The target is a methyltransferase type 12 domain-containing protein from Streptomyces.

Target sequence: MTAVERARWEHHFARGRGFRGVAERELRLLGEAVRPRAGARALDIGCGLGTYAAALAGLGYDTLAVDWAHAAVAATRDRYAGLEPRLRVRRLDFEDADEVAARLPRAGFDLVTMRLVLAFMTDKRAVADRVRGLLAPGGAWVVTTPLVERLPPDRRFIGLTTEDVAVVTEGWARGEWYDLEAGGVRCFVLRV

Starting binder sequence: MRLLFTEEFEVPRSRPQEALFDLVWDVRRDHRDLHDLRIRWEKLPFRDPRPGLVRYRVEIFLID

The two are predicted to dock like this:
Amino acid sequence: MTAVERARWEHHFARGRGFRGVAERELRLLGEAVRPRAGARALDIGCGLGTYAAALAGLGYDTLAVDWAHAAVAATRDRYAGLEPRLRVRRLDFEDADEVAARLPRAGFDLVTMRLVLAFMTDKRAVADRVRGLLAPGGAWVVTTPLVERLPPDRRFIGLTTEDVAVVTEGWARGEWYDLEAGGVRCFVLRV
Amino acid sequence: MRLLFTEEFEVPRSRPQEALFDLVWDVRRDHRDLHDLRIRWEKLPFRDPRPGLVRYRVEIFLID
């Protein structure tokens, strides 16, 4: 993500503006796909205002939420302090390989999530490889994203292209996908 | 969740997901009065090697 794009997102979070809310159906389908176990560890990458991370905590996950934006981390902390320690939030730039290696445990998570954020990451292959290193045995990476072919031209920057999907899904031995929002958003569940 | 379809097939190693998604599209077309599907895939063990191909199982479920 460019410095200009980051400044734009930091401005949005500072005003309490984030990604779409999380519908009850989305959480039900996620629960069916990942089958949460009490005390399992989740990492939510690009947590924004923390709504999705809080929902993961509500499913029983010990949840770490991360975002590079200071305003996002502050908003998540302010909104969900009552969920501590089940939901914890830290500022972290997941696109910085050295920062991730220094601050996140290898094979440390049963679930890694990216909800409406992967489209903004530059090297999606490097990101996928990094996620693989953070998953415990039997763990899953969940990617929720619009698709470029289903977006109007002026909104295509928020979605994954067909090539992006191929890069992200390559090399996972098992997976599934399902659609949300009448096909406007797709959820991929990827497993080693 | 109800299983509607399952099939095993071989696809090119270089871009297996595109071939898988084409097959899913054909099934969804035949079930166009069904709106909510879950598509599951699993890479199968190598059994009879053909260079450049990988084998997958695809399952398609109706989401209730």

All structures and binding outcomes here are computed predictions, with no experimental measurements behind them.

## Design 1

Arg15Glu replaces a loop residue that forms a salt bridge with target Glu163. In the binder's second strand, Leu37Arg changes a peripheral residue, and Ile39Ser one that lies against target Trp177. When introduced into this binder, these changes are predicted to impair binding, so the starting sequence remains the parent. Ser39 keeps its backbone hydrogen bond and contact with Trp177, but the salt bridge disappears, a plausible cost.

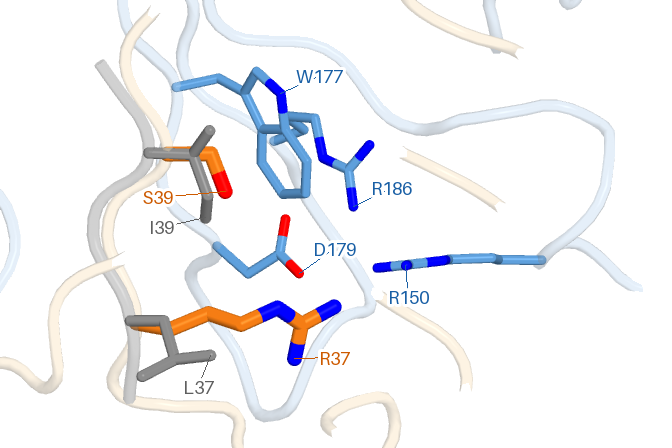
Ile39Ser and Leu37Arg near target Trp177 and Asp179, with old side chains gray, new ones orange and target residues blue. In every panel, a dashed line is a polar contact in that particular model; the discussion ignores those that don't recur across predictions.

## Design 2

Arg15Gly removes the same salt-bridging side chain, Phe21Leu alters a helix residue resting on target Val165 and Trp177, and Leu37Asn changes the interface edge. When it comes to this set, predicted binding gets worse, and the parent stays. Neither Gly15 nor Leu21 holds a contact, and either loss could matter.

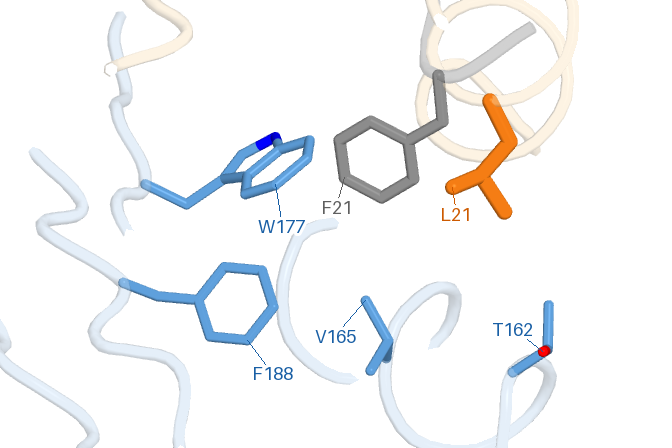
Phe21Leu with target Val165 and Trp177.

## Design 3

Val24Ala and Glu42Arg change residues touching target Trp177 and Arg174, respectively. Arg38Leu replaces one that bridges to target Glu32 and Glu176, hydrogen-bonds to Leu29 and contacts Tyr178. With these changes, the binder is predicted to end up binding better, and this becomes the parent sequence. The binder shifts: Leu38 meets target Ala33 and Glu176, while binder Asp36 gains target Arg28 and Leu29. The new seating may outweigh the lost salt bridges, though no single change can be credited.

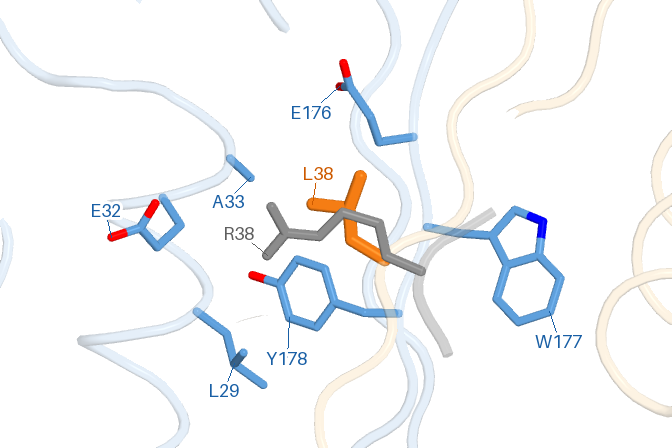
Arg38Leu with target Glu32, Ala33 and Glu176.

## Design 4

Arg15Tyr changes a residue now only grazing the target, Phe21Gly removes a ring lying against target Trp177 and Arg186, and Leu38Glu puts an acid by target Ala33 and Glu176. Under these changes, predicted affinity goes down sharply, and they are dropped. No reliable placement emerges; charge repulsion or a glycine-weakened helix could contribute.

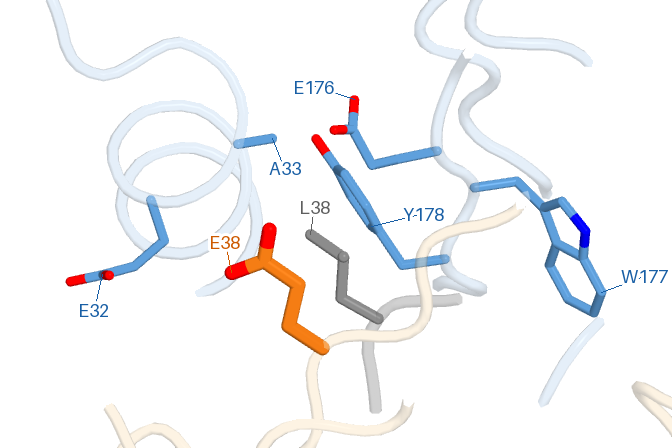
Leu38Glu, overlaid on the parent's pose, near target Ala33 and Glu176.

## Design 5

Ser14Trp alters a residue skimming target Ala166, and Glu18His one touching Thr162. Trp41Thr removes a ring spanning target Trp172 through Gly175 and Leu190. The predicted verdict is a greatly impaired binder, which is not kept. Its position is uncertain, plausibly because threonine cannot cover tryptophan's broad footprint.

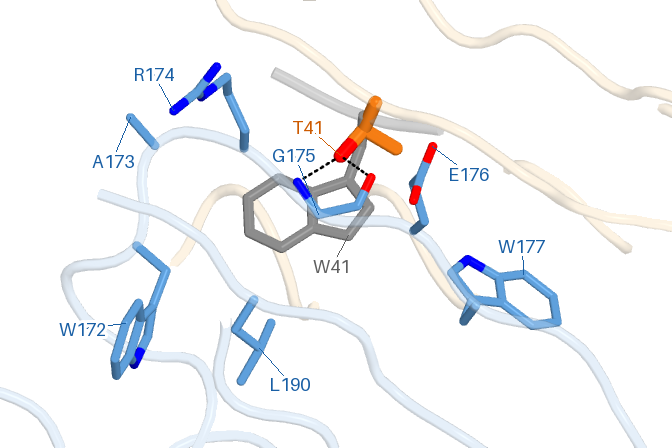
Trp41Thr beside target Trp172 through Gly175 and Leu190.

## Design 6

His35Leu changes a residue brushing target Arg25, Ile39Val trims the side chain on target Trp177, and Arg40Gly removes a salt bridge to target Glu176. Together they likely make the binder neither tighter nor looser, and the parent stays. Val39 preserves both backbone pairing and contact with Trp177. Gly40 hardly reaches the target, suggesting that its salt bridge is dispensable here.

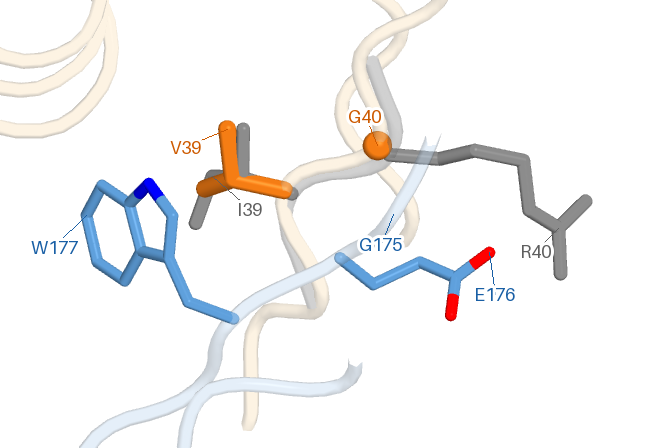
Ile39Val and Arg40Gly opposite target Gly175, Glu176 and Trp177.

## Design 7

Ile39Trp, Arg40Asn and Arg42Leu alter strand residues facing target Trp177, Glu176 and Arg174, respectively. Introducing them is predicted to impair binding severely, so they are discarded. The model cannot settle on a binding position. A bulky ring at 39 may crowd the paired strands.

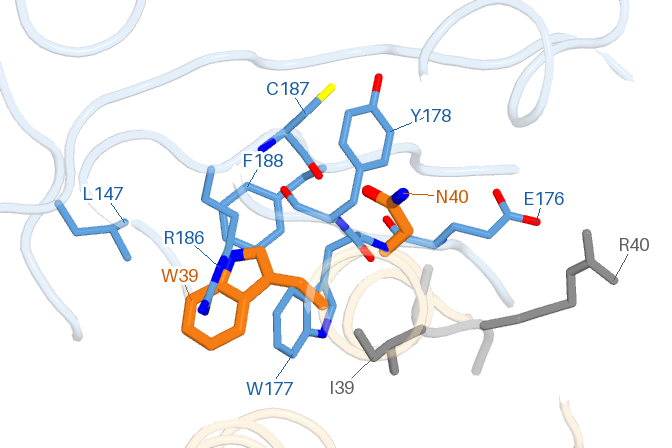
Ile39Trp and Arg40Asn, overlaid on the parent's pose, near target Glu176 and Trp177.

## Design 8

Arg28Tyr changes a binder helix residue without steady contacts, Leu38Glu the one against target Ala33 and Glu176, and Ile39Met the one on target Trp177. Here, predicted binding gets much worse, and the parent stays. Tyr28 and Met39 both touch Trp177, but the binder moves and Glu38 sits near the like-charged Glu176. Binder Arg15 and Arg32 also approach target arginines, so repulsion is a likely factor.

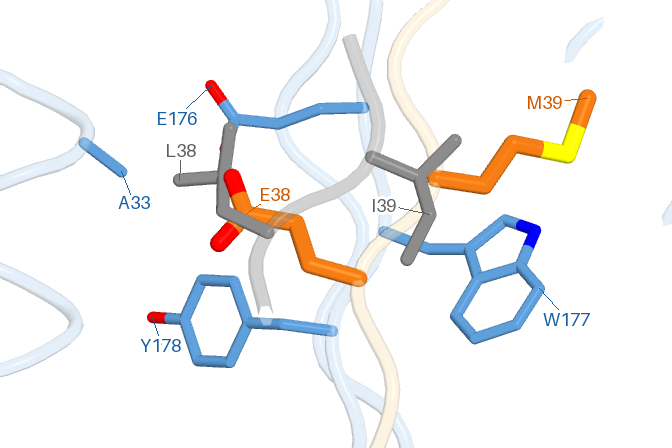
Leu38Glu and Ile39Met with target Glu176, Trp177 and Tyr178.

## Design 9

Phe21Ile and Ile39Phe alter two residues contacting target Trp177, while Leu38Glu alters the neighbor of target Glu176. The binder is expected to end up binding far worse, and the changes are dropped. No dependable pose is found. An acid at 38 and a ring at 39 both echo earlier large losses.

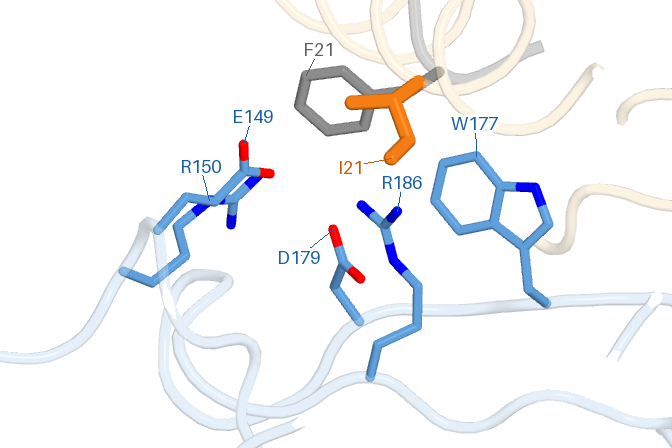
Phe21Ile, overlaid on the parent's pose, near target Trp177 and Arg186.

## Design 10

Phe21Gln and Ile39Arg put polar side chains in place of two that touch target Trp177. Asp36Arg reverses a charge paired with target Arg25 and Arg28. Under this combination, predicted affinity goes down, and the parent stays. Arg39 retains its contacts, but Gln21 leaves Trp177 and Arg36 loses the salt bridges, either of which could explain the decline.

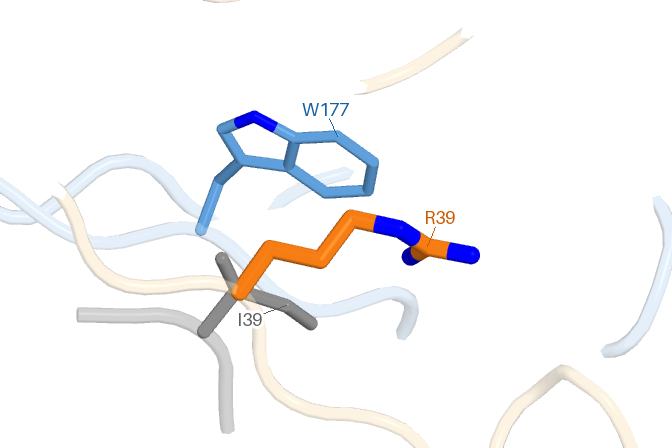
Ile39Arg against target Trp177.

## Design 11

Met1Asn and Leu37Phe change residues with only glancing contacts, and Phe21Met replaces the ring on target Trp177 and Arg186. The computed verdict is an impaired binder, which is not kept. Met21 reaches only Trp177, and binder Asp36 loses target Arg28 and Leu29. The contacts do not single out a cause.

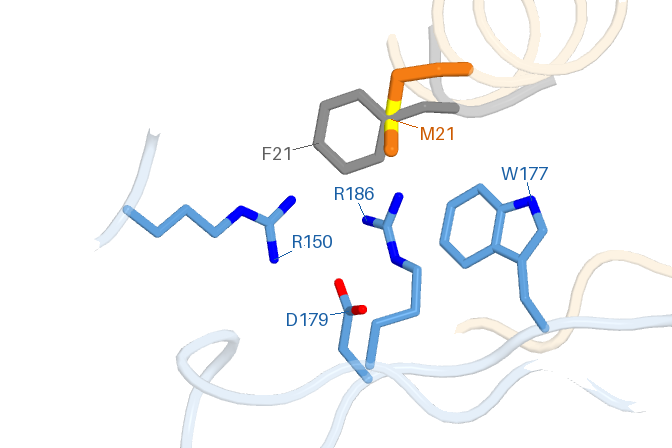
Phe21Met near target Trp177 and Arg186.

## Design 12

Arg15Asn changes a residue grazing target Thr162 and Ala166, Glu18Leu one resting on Thr162, and Arg40Ile the partner of target Glu176. These likely make the binder much looser, and the parent stays. Asn15 gains a hydrogen bond to Thr162, Leu18 loses contact, and Ile40 touches Glu176 without a salt bridge. Since Design 6 tolerates losing that bridge, it seems an insufficient explanation.

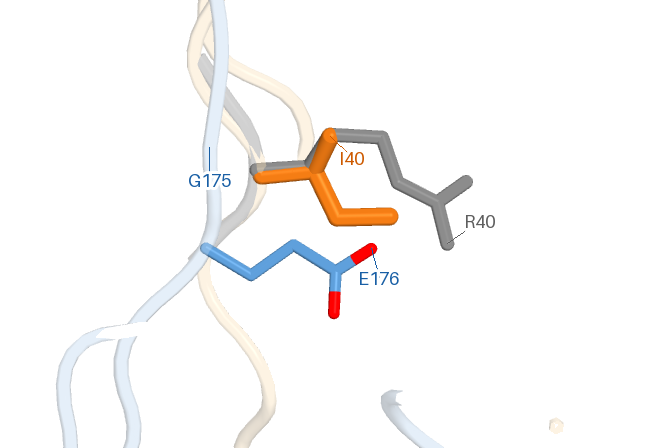
Arg40Ile beside target Gly175 and Glu176.

## Design 13

Phe21Pro and Ile39Val change two contacts with target Trp177, and Lys43Ala shortens a residue paired with target Ala173. When introduced, they are predicted to impair binding, so they are dropped. Val39 and Ala43 maintain the strand pairing. Pro21 loses contact and may distort its helix.

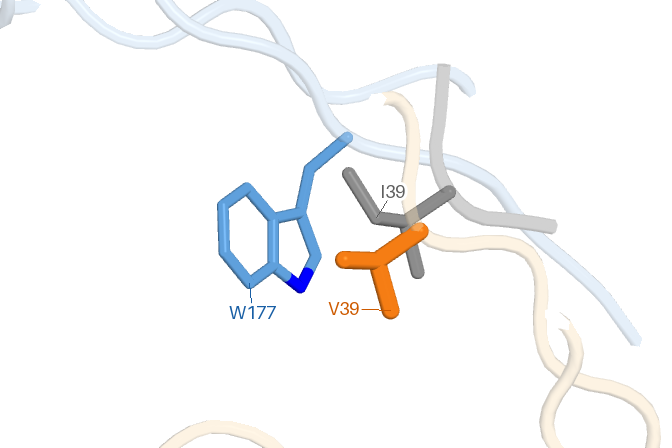
Ile39Val against target Trp177.

## Design 14

Phe21Val and Ile39Val shrink two side chains on target Trp177. Asp64Asn neutralizes the last side chain, at a residue whose backbone hydrogen-bonds to target Arg28. With this set, predicted binding gets better, and it becomes the parent sequence. Both valines touch Trp177, and Asn64 also bonds to target Arg25. Binder Gln17 gains a hydrogen bond to Trp177, and Lys43 one to target Glu170. Smaller side chains may allow a closer fit, though their individual effects are unresolved.

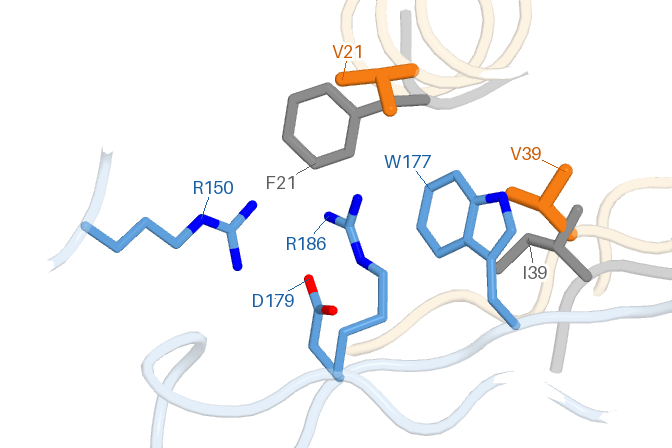
Ile39Val and Phe21Val around target Trp177.

## Design 15

Arg13Pro and Asp26Gln change residues without steady contacts, while Arg40Val removes the salt bridge to target Glu176. The binder is predicted to end up binding worse, and the parent stays. Val40 still touches Glu176, but binder Glu18 and Val21 lose target Thr162 and Trp177, hinting at a displaced helix.

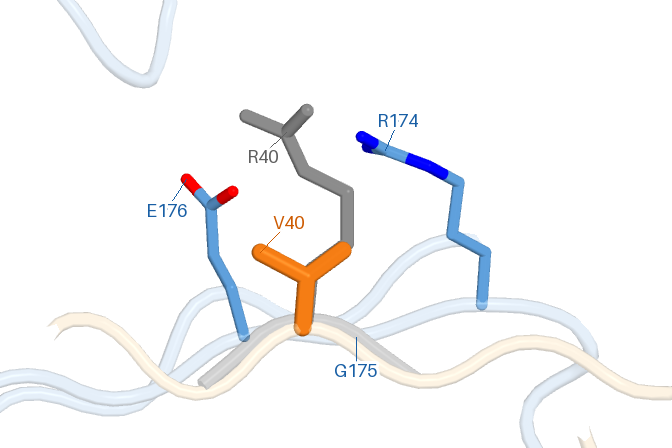
Arg40Val opposite target Arg174 through Glu176.

## Design 16

Val21Ile enlarges a contact with target Trp177, Leu37Tyr alters the interface edge, and Arg42His changes the residue against target Arg174. Under these changes, predicted affinity goes down, and they are not kept. Ile21 additionally reaches target Arg186, but the hydrogen bonds gained by binder Gln17 and Lys43 vanish, perhaps reflecting a poorer fit.

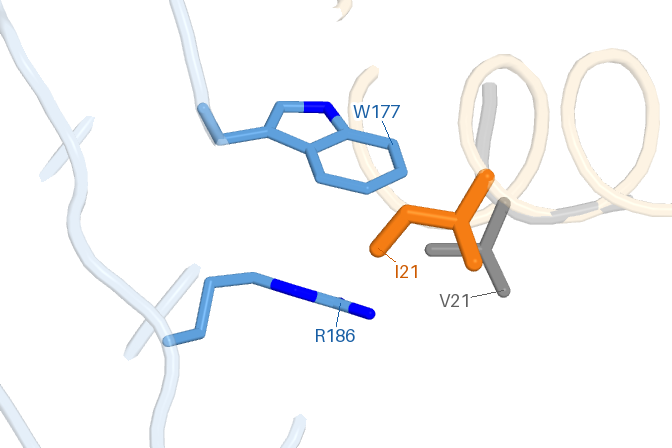
Val21Ile with target Trp177 and Arg186.

## Design 17

Thr6Asp and Val54Gln change residues in the binder's first and third strands, neither in steady contact with the target. The predicted verdict is an improved binder, and both are kept. Neither new residue makes a steady contact either, so the interface does not explain the gain.

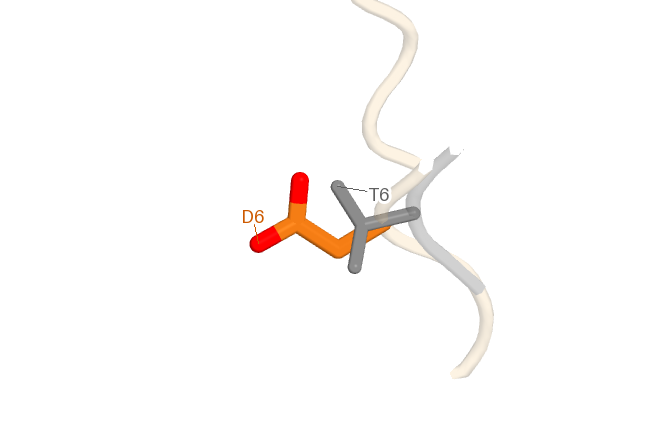
Thr6Asp, with no target residue close enough to draw.

## What the predictions favor

Design 17 is the best overall and is predicted to bind far better than the start, with a confidently modelled interface. It carries Thr6Asp, Phe21Val, Val24Ala, Arg38Leu, Ile39Val, Glu42Arg, Val54Gln and Asp64Asn.

Final sequence: MRLLFDEEFEVPRSRPQEALVDLAWDVRRDHRDLHDLLVRWRKLPFRDPRPGLQRYRVEIFLIN

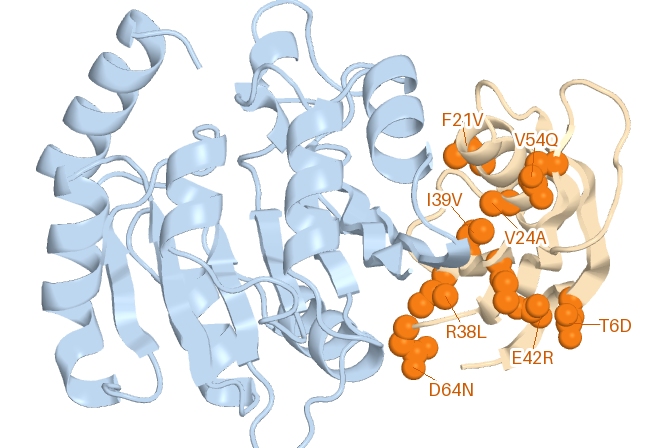
The final complex, with the target pale blue, the binder pale orange and side chains that differ from the start as orange spheres.

The predictions favor a binder strand that pairs through positions 39, 41 and 43 with the backbone of target Trp177, Gly175 and Ala173. Along it, they favor leucine at 38, a compact branched side chain at 39 and tryptophan's broad ring at 41. Arg40 pairs with target Glu176, although one design does as well without it.

Target Trp177 also takes a small hydrophobic residue at binder position 21 and a hydrogen bond from Gln17. Binder Arg15 and Glu18 engage target Glu163 and Thr162, while the binder's C-terminus meets target Arg25, Arg28 and Leu29.

Changes to avoid are an acid at 38, an aromatic ring at 39, a small replacement for Trp41, and glycine or proline at 21. Each appears only alongside other changes, so these are tendencies rather than isolated effects.